# Review of a minibinder series against a DUF1579 domain-containing protein

The binder covered a stretch of β-strands and adjoining loops on its target, a DUF1579 domain-containing protein. This surface carried phenylalanine, leucine and methionine side chains alongside a histidine, a glutamate and a serine.

Target sequence: MGDFDFYVGTWNVVNRRLRERLTGSDEWEEFPGVSVAHGFFGGGGNFDEITFPTKGFSGATLRIFDPSTEQWSIYWMNSGRGELEQPPMVGRFVDGVGRFYADDKHEGRPVRCRFIWSEITATTARWEQAFSVDGERTWETNWIMTSTRAAD

Starting design, an 81-residue minibinder: HEETFLELLVRLLEKGEISEVTFFLFVKALAAADPELKKIVEDFKKKMKKKGKSSKSGSYSRKELLKLVKSIKKLMKRRSQ

Co-folded model of the target and the binder:
């Protein structure tokens, strides 16, 4: 509980995203983002809205702590879809590194999805997404957010 | 009394600090597990449709959503009794 309190506020985000996932391609794109995050439930809840100005869309993320399991559930919403994506990513922080997992699909193919939150300081944070198609033996990272807290 | 997520969403919409799309998406998510809120949302949608303001994309203006907020605030007041 309280593990996402560091994220409350406004962040300038540098996105690196793989153009094609699960093809062996190493072609990346880079684009900016701005995230604004808020806390609630005394640190048991957090959400943000992120805008990608050069991409013409935004998203929102909802993060809810479950005291009974001591895990977070993380839900994504794309502005164009109108629904919380299911299932949520589930996991926890250990020693300042958050790891969260869900089963998902990519173009109909079953994948295991992983988020990692890391490199967290008062003014920095890193998030990454990866897919595995081999039972978590190997992972392809396909999106990296390098975030710096915005000045007032 | 800690601020609930619904209370936070209302405050942020009133301050212009959350997009209308994100506000309504989160309210719908809360409504999925809250029958009283679900009825309020459905009544709002029905009222907006009668006024010829049907939204295919689920997009409502801030002014329209503030009308929804009035109904939500009545629910929150009842729950605090």
């Amino acid at each position: 509980m309280g593990d996402f309190d560091f994220y409350v506020g406004t962040w300038n985000v540098v996105n690196r995203r793989l153009r094609e996932r699960l093809t062996g391609s190493d072609e990346w794109e880079e684009f900016p983002g701005v995230s604004v995050a808020h806390g609630f439930f005394g640190g048991g809840g957090n959400f943000d809205e992120i805008t990608f100005p050069t991409k013409g869309f935004s998203g929102a993320t909802l993060r809810i702590f479950d005291p009974s399991t001591e895990q977070w559930s993380i839900y994504w919403m794309n502005s164009g879809r109108g629904e919380l994506e299911q299932p949520p990513m589930v996991g926890r922080f250990v020693d300042g590194v958050g790891r969260f997992y869900a089963d998902d699909k990519h173009e109909g193919r079953p994948v295991r999805c992983r988020f990692i939150w890391s490199e967290i300081t008062a003014t920095t944070a890193r998030w990454e997404q990866a897919f595995s198609v081999d039972g978590e033996r190997t992972w392809e990272t396909n999106w990296i957010m390098t975030s710096t807290r915005a000045a007032d | 009394h800690e601020e609930t997520f619904l209370e936070l969403l209302v405050r942020l919409l009133e301050k212009g600090e959350i997009s209308e799309v994100t506000f309504f998406l989160f309210v719908k998510a809360l409504a999925a597990a809250d029958p009283e809120l679900k009825k309020i949302v459905e009544d709002f949608k029905k009222k907006m449709k009668k006024k010829g303001k049907s939204s295919k994309s689920g997009s409502y203006s801030r002014k329209e959503l503030l009308k929804l907020v009035k109904s939500i605030k009545k629910l929150m007041k009842r729950r605090s009794q």

The structures and the effects on binding described here all came from computation, and none was measured in an experiment.

In the starting model, the binder's first helix lay over the target's His38, Phe40, Phe41, Phe47 and Leu62. Its second helix shared Phe47 and Leu62 and also reached Glu49, Ala60 and Met77. Throughout, the residues cited with numbers below 30 are the binder's, and those from 38 upward are the target's. Each design was made from the current lead, initially the starting design, and compared with it.

## The two helices over the strands

The first design combined threonine 4 to isoleucine with phenylalanine 5 to tyrosine. Thr4, in the N-terminal loop, had no lasting target contact, while Phe5 in the first helix sat among Phe40, Phe41, Phe47 and Leu62. The modelled interaction got weaker. The binder shifted, with Tyr5 meeting Leu62 and Ile64 and hydrogen-bonding to Tyr75, and Ile4 only grazing Phe41. The hydroxyl may have drawn the ring away from the target's phenylalanines, although neither mutation was tested alone.

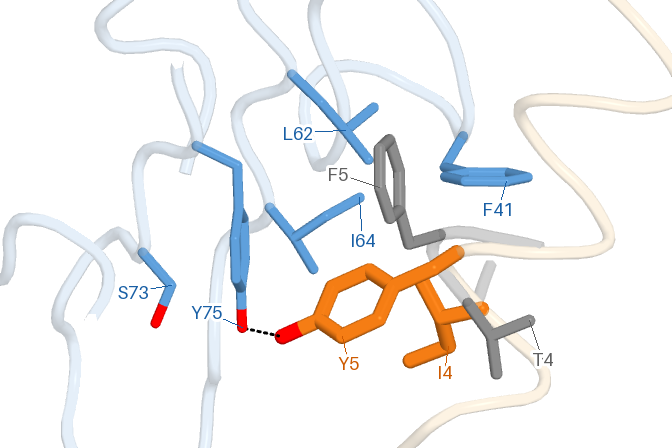
Phenylalanine 5 to tyrosine and threonine 4 to isoleucine near Phe41, Leu62 and Tyr75, with the old binder overlaid on the new pose, old side chains gray, new ones orange and target residues blue. In every panel, a dashed line is a polar contact in that particular model; a bond that most other predictions lack is treated as absent in the text.

Leucine 12 to phenylalanine came with threonine 22 to isoleucine. Leu12 in the first helix rested against His38 and Phe47, and Thr22 in the second touched Ala60 and hydrogen-bonded to Glu49. This design was expected to be a much weaker binder. It could not be placed reliably on the target, perhaps because of crowding at position 12, loss of the threonine hydroxyl, or both.

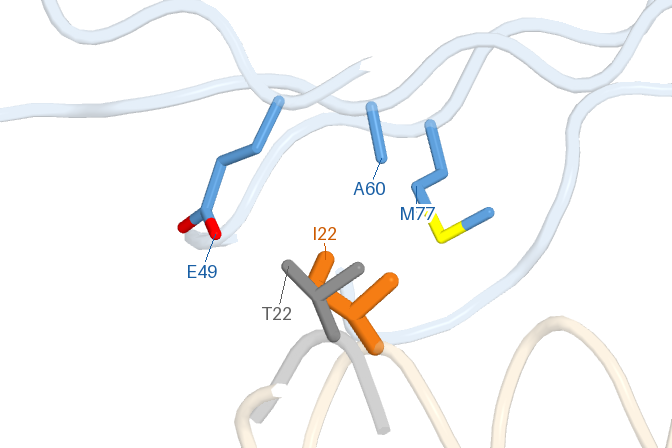
Threonine 22 to isoleucine, with the target's Glu49, Ala60 and Met77.

Phenylalanine 5 to histidine changed the ring lying between the target's phenylalanines and Leu62. The modelled interaction weakened sharply, and no dependable pose emerged. Histidine is aromatic but polar, which probably made it a poor match for this oily patch.

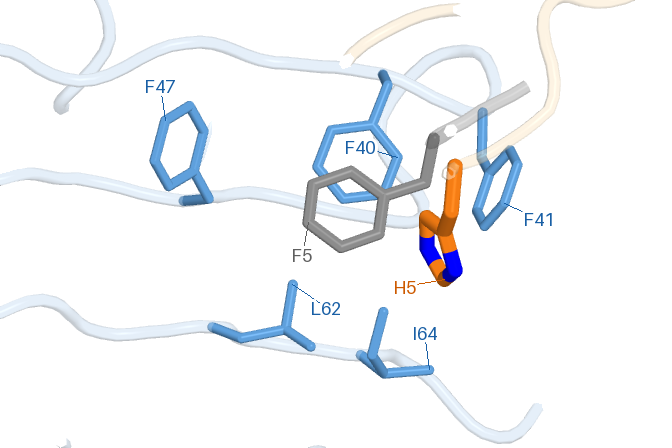
Phenylalanine 5 to histidine among the target's Phe40, Phe41, Phe47 and Leu62.

At the same site, phenylalanine 5 to arginine exchanged that ring for a long, flexible side chain. A far weaker binder was predicted, and its position on the target was uncertain. Burying a positive charge among nonpolar groups was the likely cost.

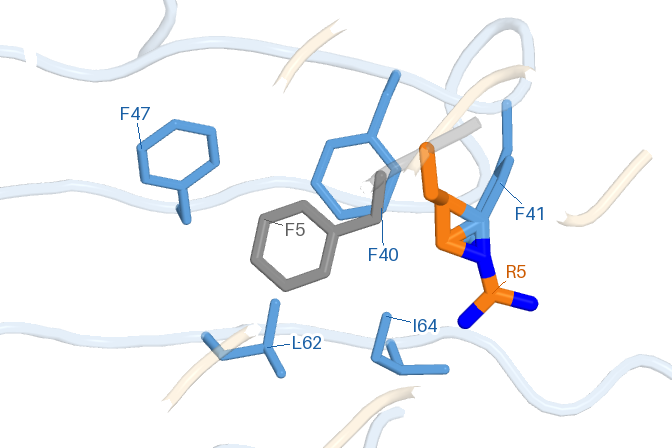
Phenylalanine 5 to arginine, with the target's Phe40, Phe41, Phe47 and Leu62.

## The N-terminal loop and the surface around Phe47

Glutamate 2 to valine was paired with lysine 28 to histidine. Glu2 hydrogen-bonded to the backbone of Gly42, and Lys28 in the second helix just brushed Gly82. The modelled interaction stayed about the same, and the mutations were not kept. Val2 and Thr4 now leaned on Phe41, Glu3 formed a backbone-to-backbone hydrogen bond with it, and His28 had no lasting contact. These gains may have offset the lost bond.

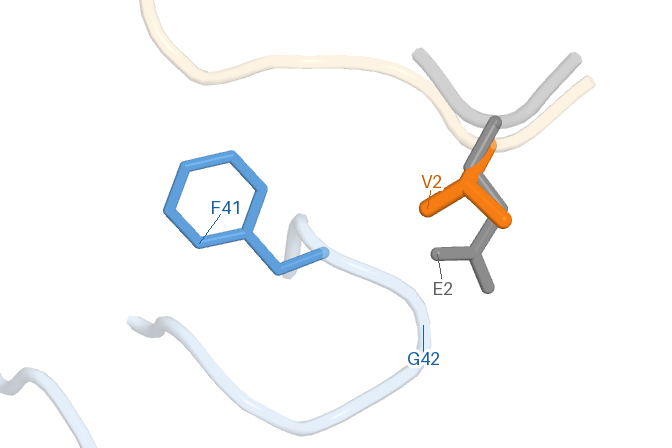
Glutamate 2 to valine beside the target's Phe41 and Gly42.

Leucine 12 to asparagine replaced the side chain covering His38 and Phe47 with one of similar size. The design was expected to be a weaker binder. Asn12 hydrogen-bonded to His38 but left Phe47, and Thr22 fitted less closely against Glu49. The polar bond apparently did not repay the lost hydrophobic contact.

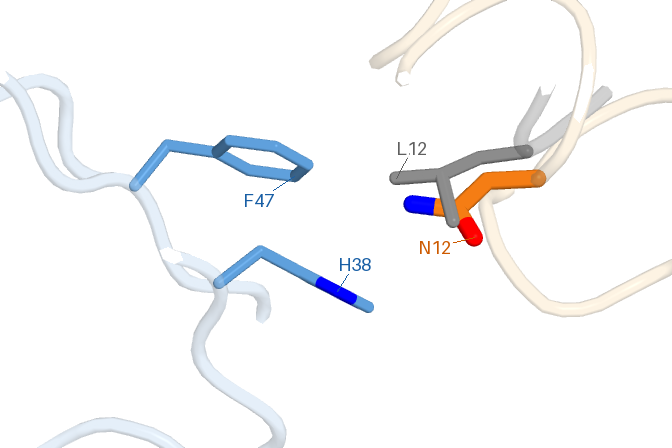
Leucine 12 to asparagine, with the target's His38 and Phe47.

Phenylalanine 5 to tyrosine and leucine 12 to threonine together altered the first helix where it met the Phe40 patch and His38, with both old residues also touching Phe47. The modelled interaction became much weaker. No trustworthy placement was found, but added polarity at both positions plausibly spoiled the helix's hydrophobic face.

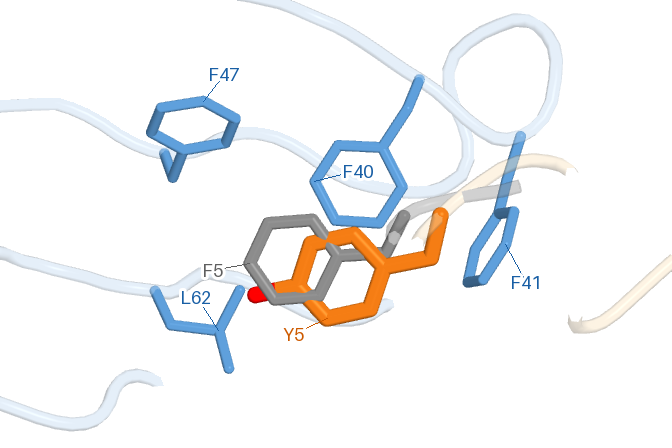
Phenylalanine 5 to tyrosine near the target's Phe40, Phe41, Phe47 and Leu62.

In the second helix, phenylalanine 26 to lysine replaced a ring lying against Phe47 and Leu62. Predicted binding fell steeply, and the binder had no well-defined pose. The mutation probably removed useful nonpolar surface while putting a charge where water could hardly reach it.

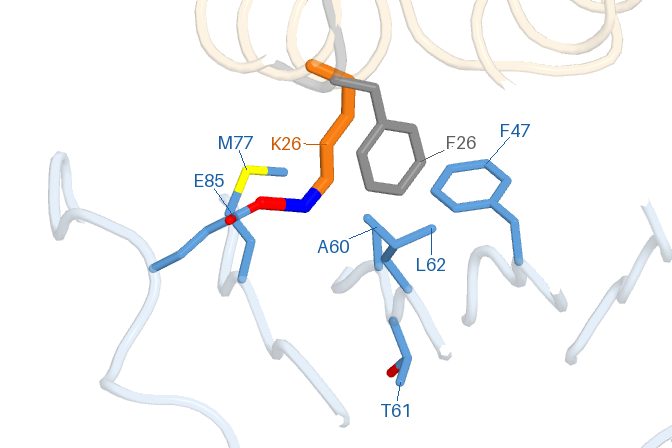
Phenylalanine 26 to lysine, with the target's Phe47, Ala60, Leu62 and Met77.

Leucine 12 to threonine was next combined with isoleucine 18 to methionine. Ile18, in the loop between the helices, shared Phe47 with Leu12, which also met His38. The modelled interaction got weaker. Met18 still reached Phe47, whereas Thr12 kept only His38. The resemblance to Asn12 suggested that position 12 needed to reach Phe47, though methionine may also have contributed.

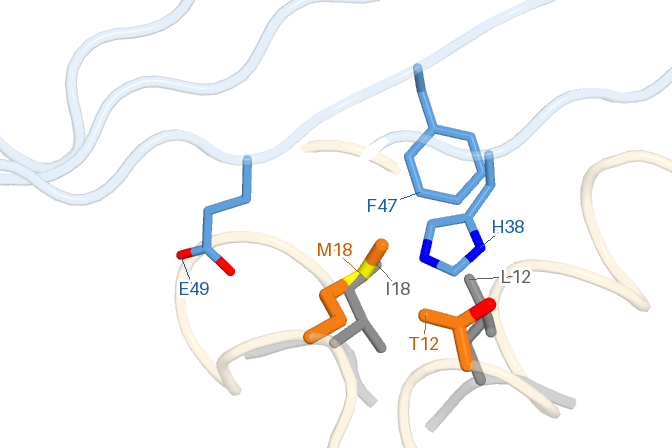
Leucine 12 to threonine and isoleucine 18 to methionine, with the target's His38, Phe47 and Glu49.

Glutamate 2 to leucine changed the loop residue that hydrogen-bonded to Gly42. Expected binding was essentially unchanged, and the starting design remained the current lead. Leu2 only skimmed Gly42, while Glu3 again gained a backbone hydrogen bond to Phe41. The loop seemed able to trade one attachment for another.

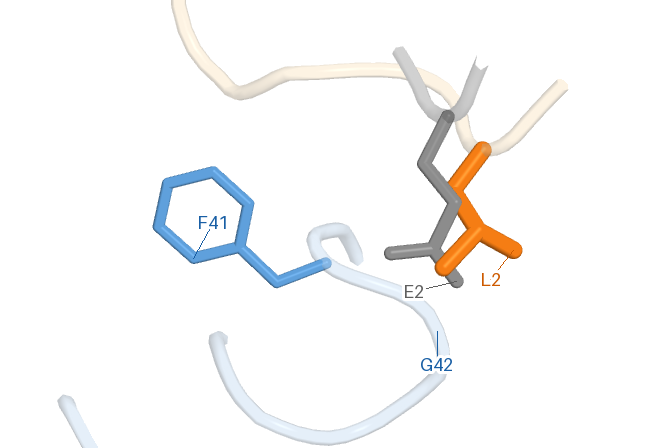
Glutamate 2 to leucine beside the target's Phe41 and Gly42.

Leucine 9 to arginine altered a first-helix residue that touched Phe47. The result was expected to be a far weaker binder, and the model could not settle on a placement. As at positions 5 and 26, a charge near Phe47 was probably hard to accommodate.

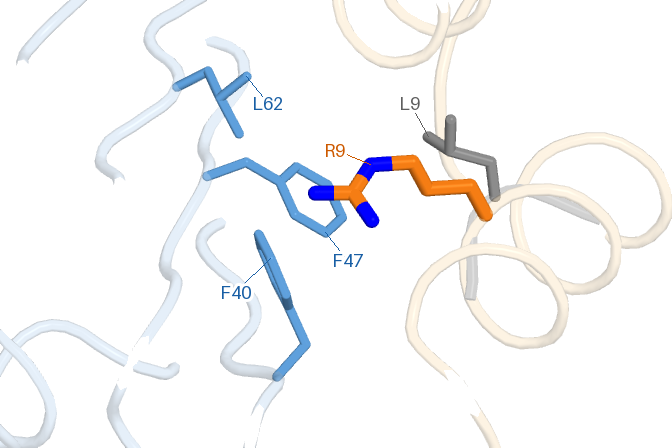
Leucine 9 to arginine near the target's Phe40, Phe47 and Leu62.

Another design joined phenylalanine 5 to tyrosine with leucine 12 to alanine, changing residues that met the phenylalanine cluster and, in Leu12's case, His38. The modelled interaction was greatly weakened, with no reliable pose. Alanine was probably too short to replace leucine, and the tyrosine hydroxyl may have added to the penalty.

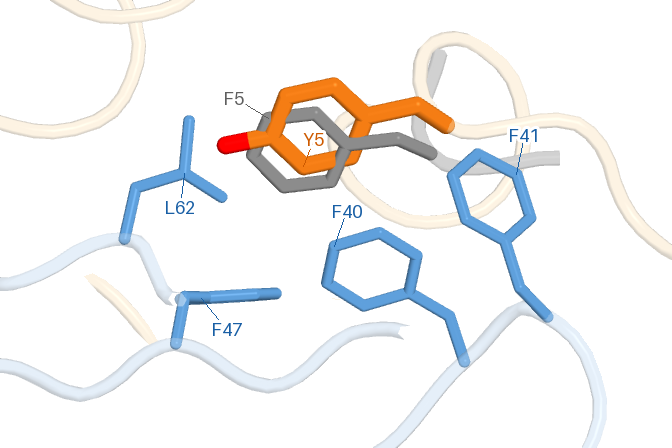
Phenylalanine 5 to tyrosine, with the target's Phe40, Phe41, Phe47 and Leu62.

Phenylalanine 5 to leucine put a branched side chain in place of the ring touching Phe40, Phe41, Phe47 and Leu62. This design was expected to be a much stronger binder and became the current lead. Leu5 nestled against Phe40 and Phe47, Glu2 settled onto Phe41 and Gly42, and Glu3 made its backbone hydrogen bond to Phe41. A smaller side chain that stayed hydrophobic may have let the binder seat better. The Glu3 bond alone was an unlikely explanation, since it had appeared earlier without a net gain.

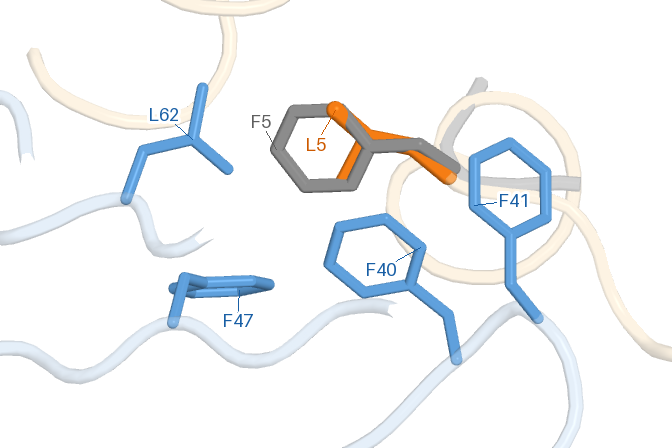
Phenylalanine 5 to leucine among the target's Phe40, Phe41, Phe47 and Leu62.

With Leu5 carried forward, leucine 9 to alanine and leucine 12 to alanine shortened side chains that had faced Phe47 and, for Leu12, His38. The modelled interaction got far weaker, and the binder's placement was uncertain. Alanine favors helices, so lost hydrophobic surface was a likelier cause than a broken helix.

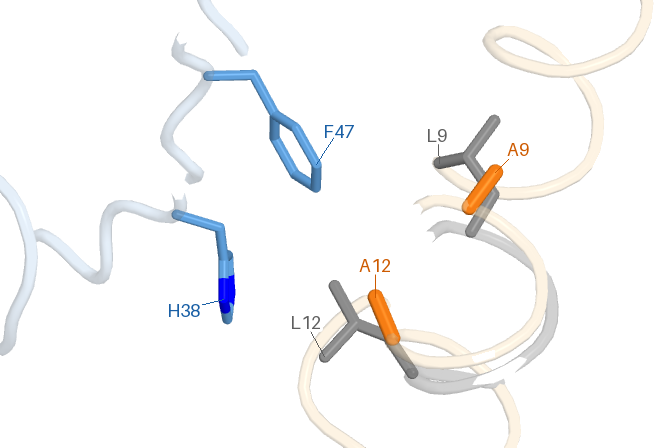
Leucine 9 to alanine and leucine 12 to alanine, overlaid on the earlier design's pose beside the target's His38 and Phe47.

Leucine 9 to tyrosine accompanied phenylalanine 26 to valine. In the current lead both old residues touched Phe47, and Phe26 also reached Leu62 and Leu84. A much weaker binder was predicted, without a dependable pose. Tyrosine may have crowded the interface, or valine may have left a gap in it.

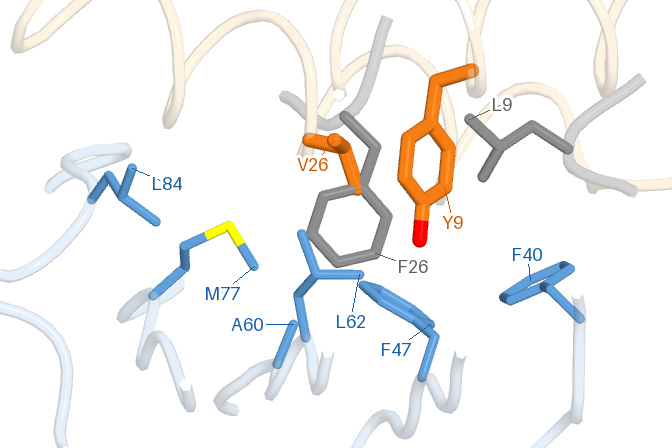
Phenylalanine 26 to valine and leucine 9 to tyrosine, with the target's Phe40, Phe47, Leu62 and Leu84.

## The Met77 side, Glu49 and the phenylalanine cluster

Leucine 5 to phenylalanine was combined with leucine 25 to glycine. Leu5 touched Phe40 and Phe47, while Leu25 in the second helix lay against Met77, Gly82, Glu83 and Leu84. The modelled interaction got stronger, making this design the current lead. Phe5 met Phe40, Phe47 and Leu62, and Gly25 made only glancing contact with Met77 and Gly82. Val21 now reached Ser79 and Phe26 reached Met77, although Leu9 left Phe47. Removing the bulk at position 25 may have let the second helix sit closer to the target.

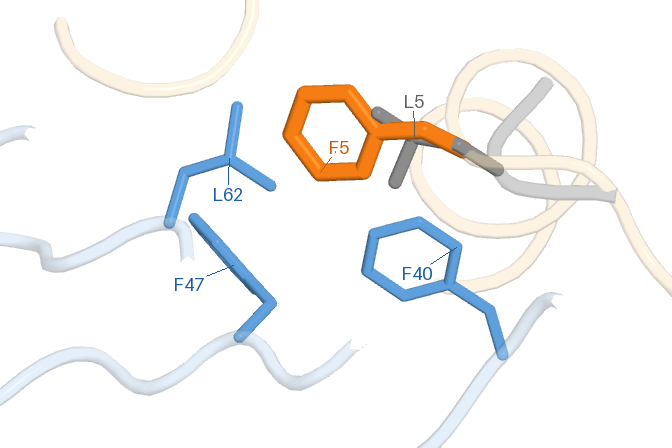
Leucine 5 to phenylalanine, with the target's Phe40, Phe47 and Leu62.

On that background, glutamate 2 to tyrosine was paired with alanine 29 to methionine. Glu2 lay against Phe41 and Gly42, and Ala29 in the second helix against Leu84. The design was expected to be a weaker binder. Both new residues kept the same partners, Thr22 gained Ala60 and Met77, and Lys28 hydrogen-bonded to the Gly82 backbone, while Leu8 lost His38. These contacts did not readily explain the decline.

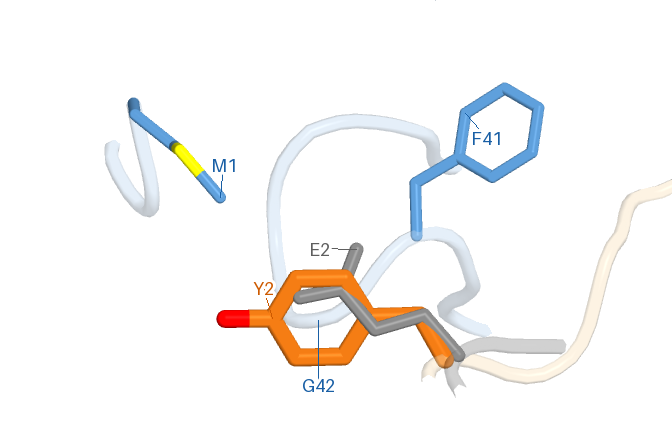
Glutamate 2 to tyrosine beside the target's Phe41 and Gly42.

Phenylalanine 5 to isoleucine came with threonine 22 to histidine. Phe5 covered Phe40, Phe47 and Leu62, and Thr22 hydrogen-bonded to Glu49. The modelled interaction weakened. His22 kept that bond, added one to the Ser79 backbone and spread over Ser58, Gly59, Ala60 and Met77. Ile5, however, sat against Phe41, Leu62 and Ile64, while Glu3 and Thr4 released Phe41 and Leu8 lost His38. Losses around the first helix may have outweighed the gains, though either mutation could have caused them.

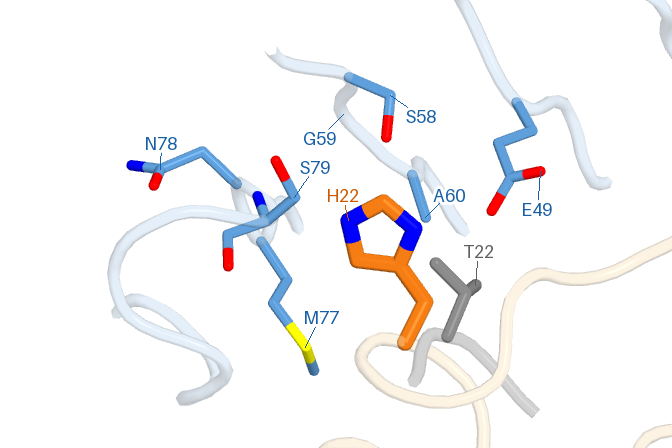
Threonine 22 to histidine, with the target's Glu49, Ala60, Met77 and Ser79.

Leucine 8 to glutamate was tried with serine 19 to threonine. Leu8 in the first helix touched His38, Phe40 and Phe47, and Ser19 in the connecting loop hydrogen-bonded to Glu49 through both backbone and side chain. The prediction was for a weaker binder. Thr19 preserved those bonds, but Glu8 scarcely reached Gly39 and Phe40, and Glu2 and Glu3 lost their hold on Phe41. New contacts by Phe5, Thr22 and Lys28 did not compensate. The charge at position 8 was the likelier cause, although it was not tested alone.

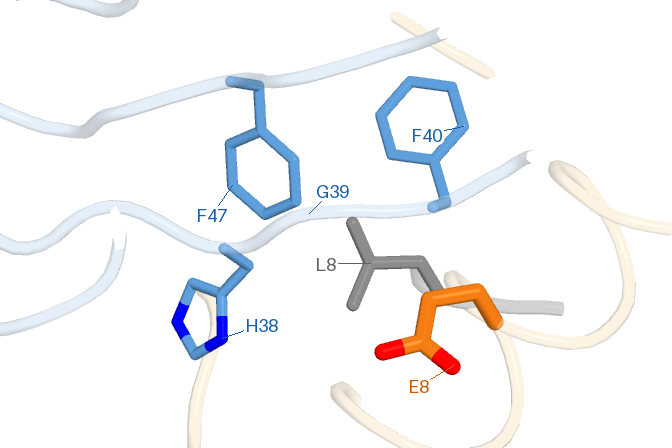
Leucine 8 to glutamate near the target's His38, Gly39, Phe40 and Phe47.

## The whole interface

The best design was the one carrying Phe5 and Gly25: HEETFLELLVRLLEKGEISEVTFFGFVKALAAADPELKKIVEDFKKKMKKKGKSSKSGSYSRKELLKLVKSIKKLMKRRSQ

Its interface was modelled with confidence, and it was expected to be a much stronger binder than the starting design. Because position 5 had returned to phenylalanine, leucine 25 to glycine was the only net mutation and accounted for that predicted gain. Leu5 was never tested together with Gly25.

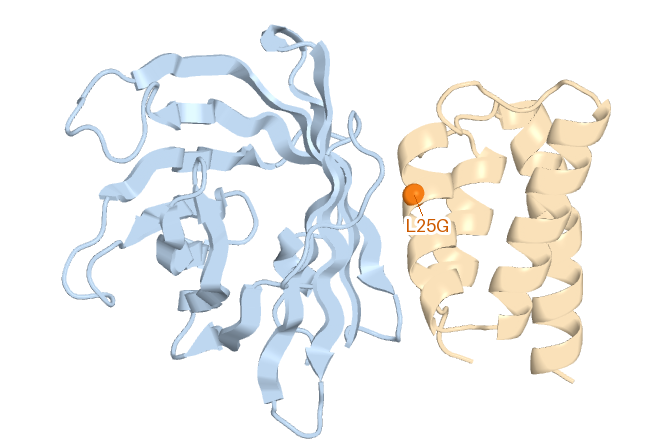
The whole final complex, with the target pale blue, the binder pale orange and orange spheres for what differs from the start, leucine 25 to glycine.

The predictions favored a continuous hydrophobic face over the target's Phe40, Phe47 and Leu62, supplied by the binder's Phe5, Leu8, Leu12, Ile18 and Phe26. Position 5 suited phenylalanine or leucine, with leucine far ahead while Leu25 was present. Leucine remained the best residue tried at position 9, even though it no longer touched Phe47 in the best design. Beside this face, the hydroxyls of Ser19 and Thr22 paired with the target's Glu49, and glycine was preferred to leucine at position 25, opposite Met77. Position 2 tolerated valine or leucine without a predicted benefit.

The predictions disfavored charged or polar side chains on the hydrophobic face, as well as designs that shortened Leu12 or Phe26. Designs that gained hydrogen bonds at the edges while giving up hydrophobic contact in the middle were expected to bind more weakly. The favored binder kept Phe47 and its neighbors covered with nonpolar side chains, offered small hydrogen-bond donors to Glu49, and left room at position 25.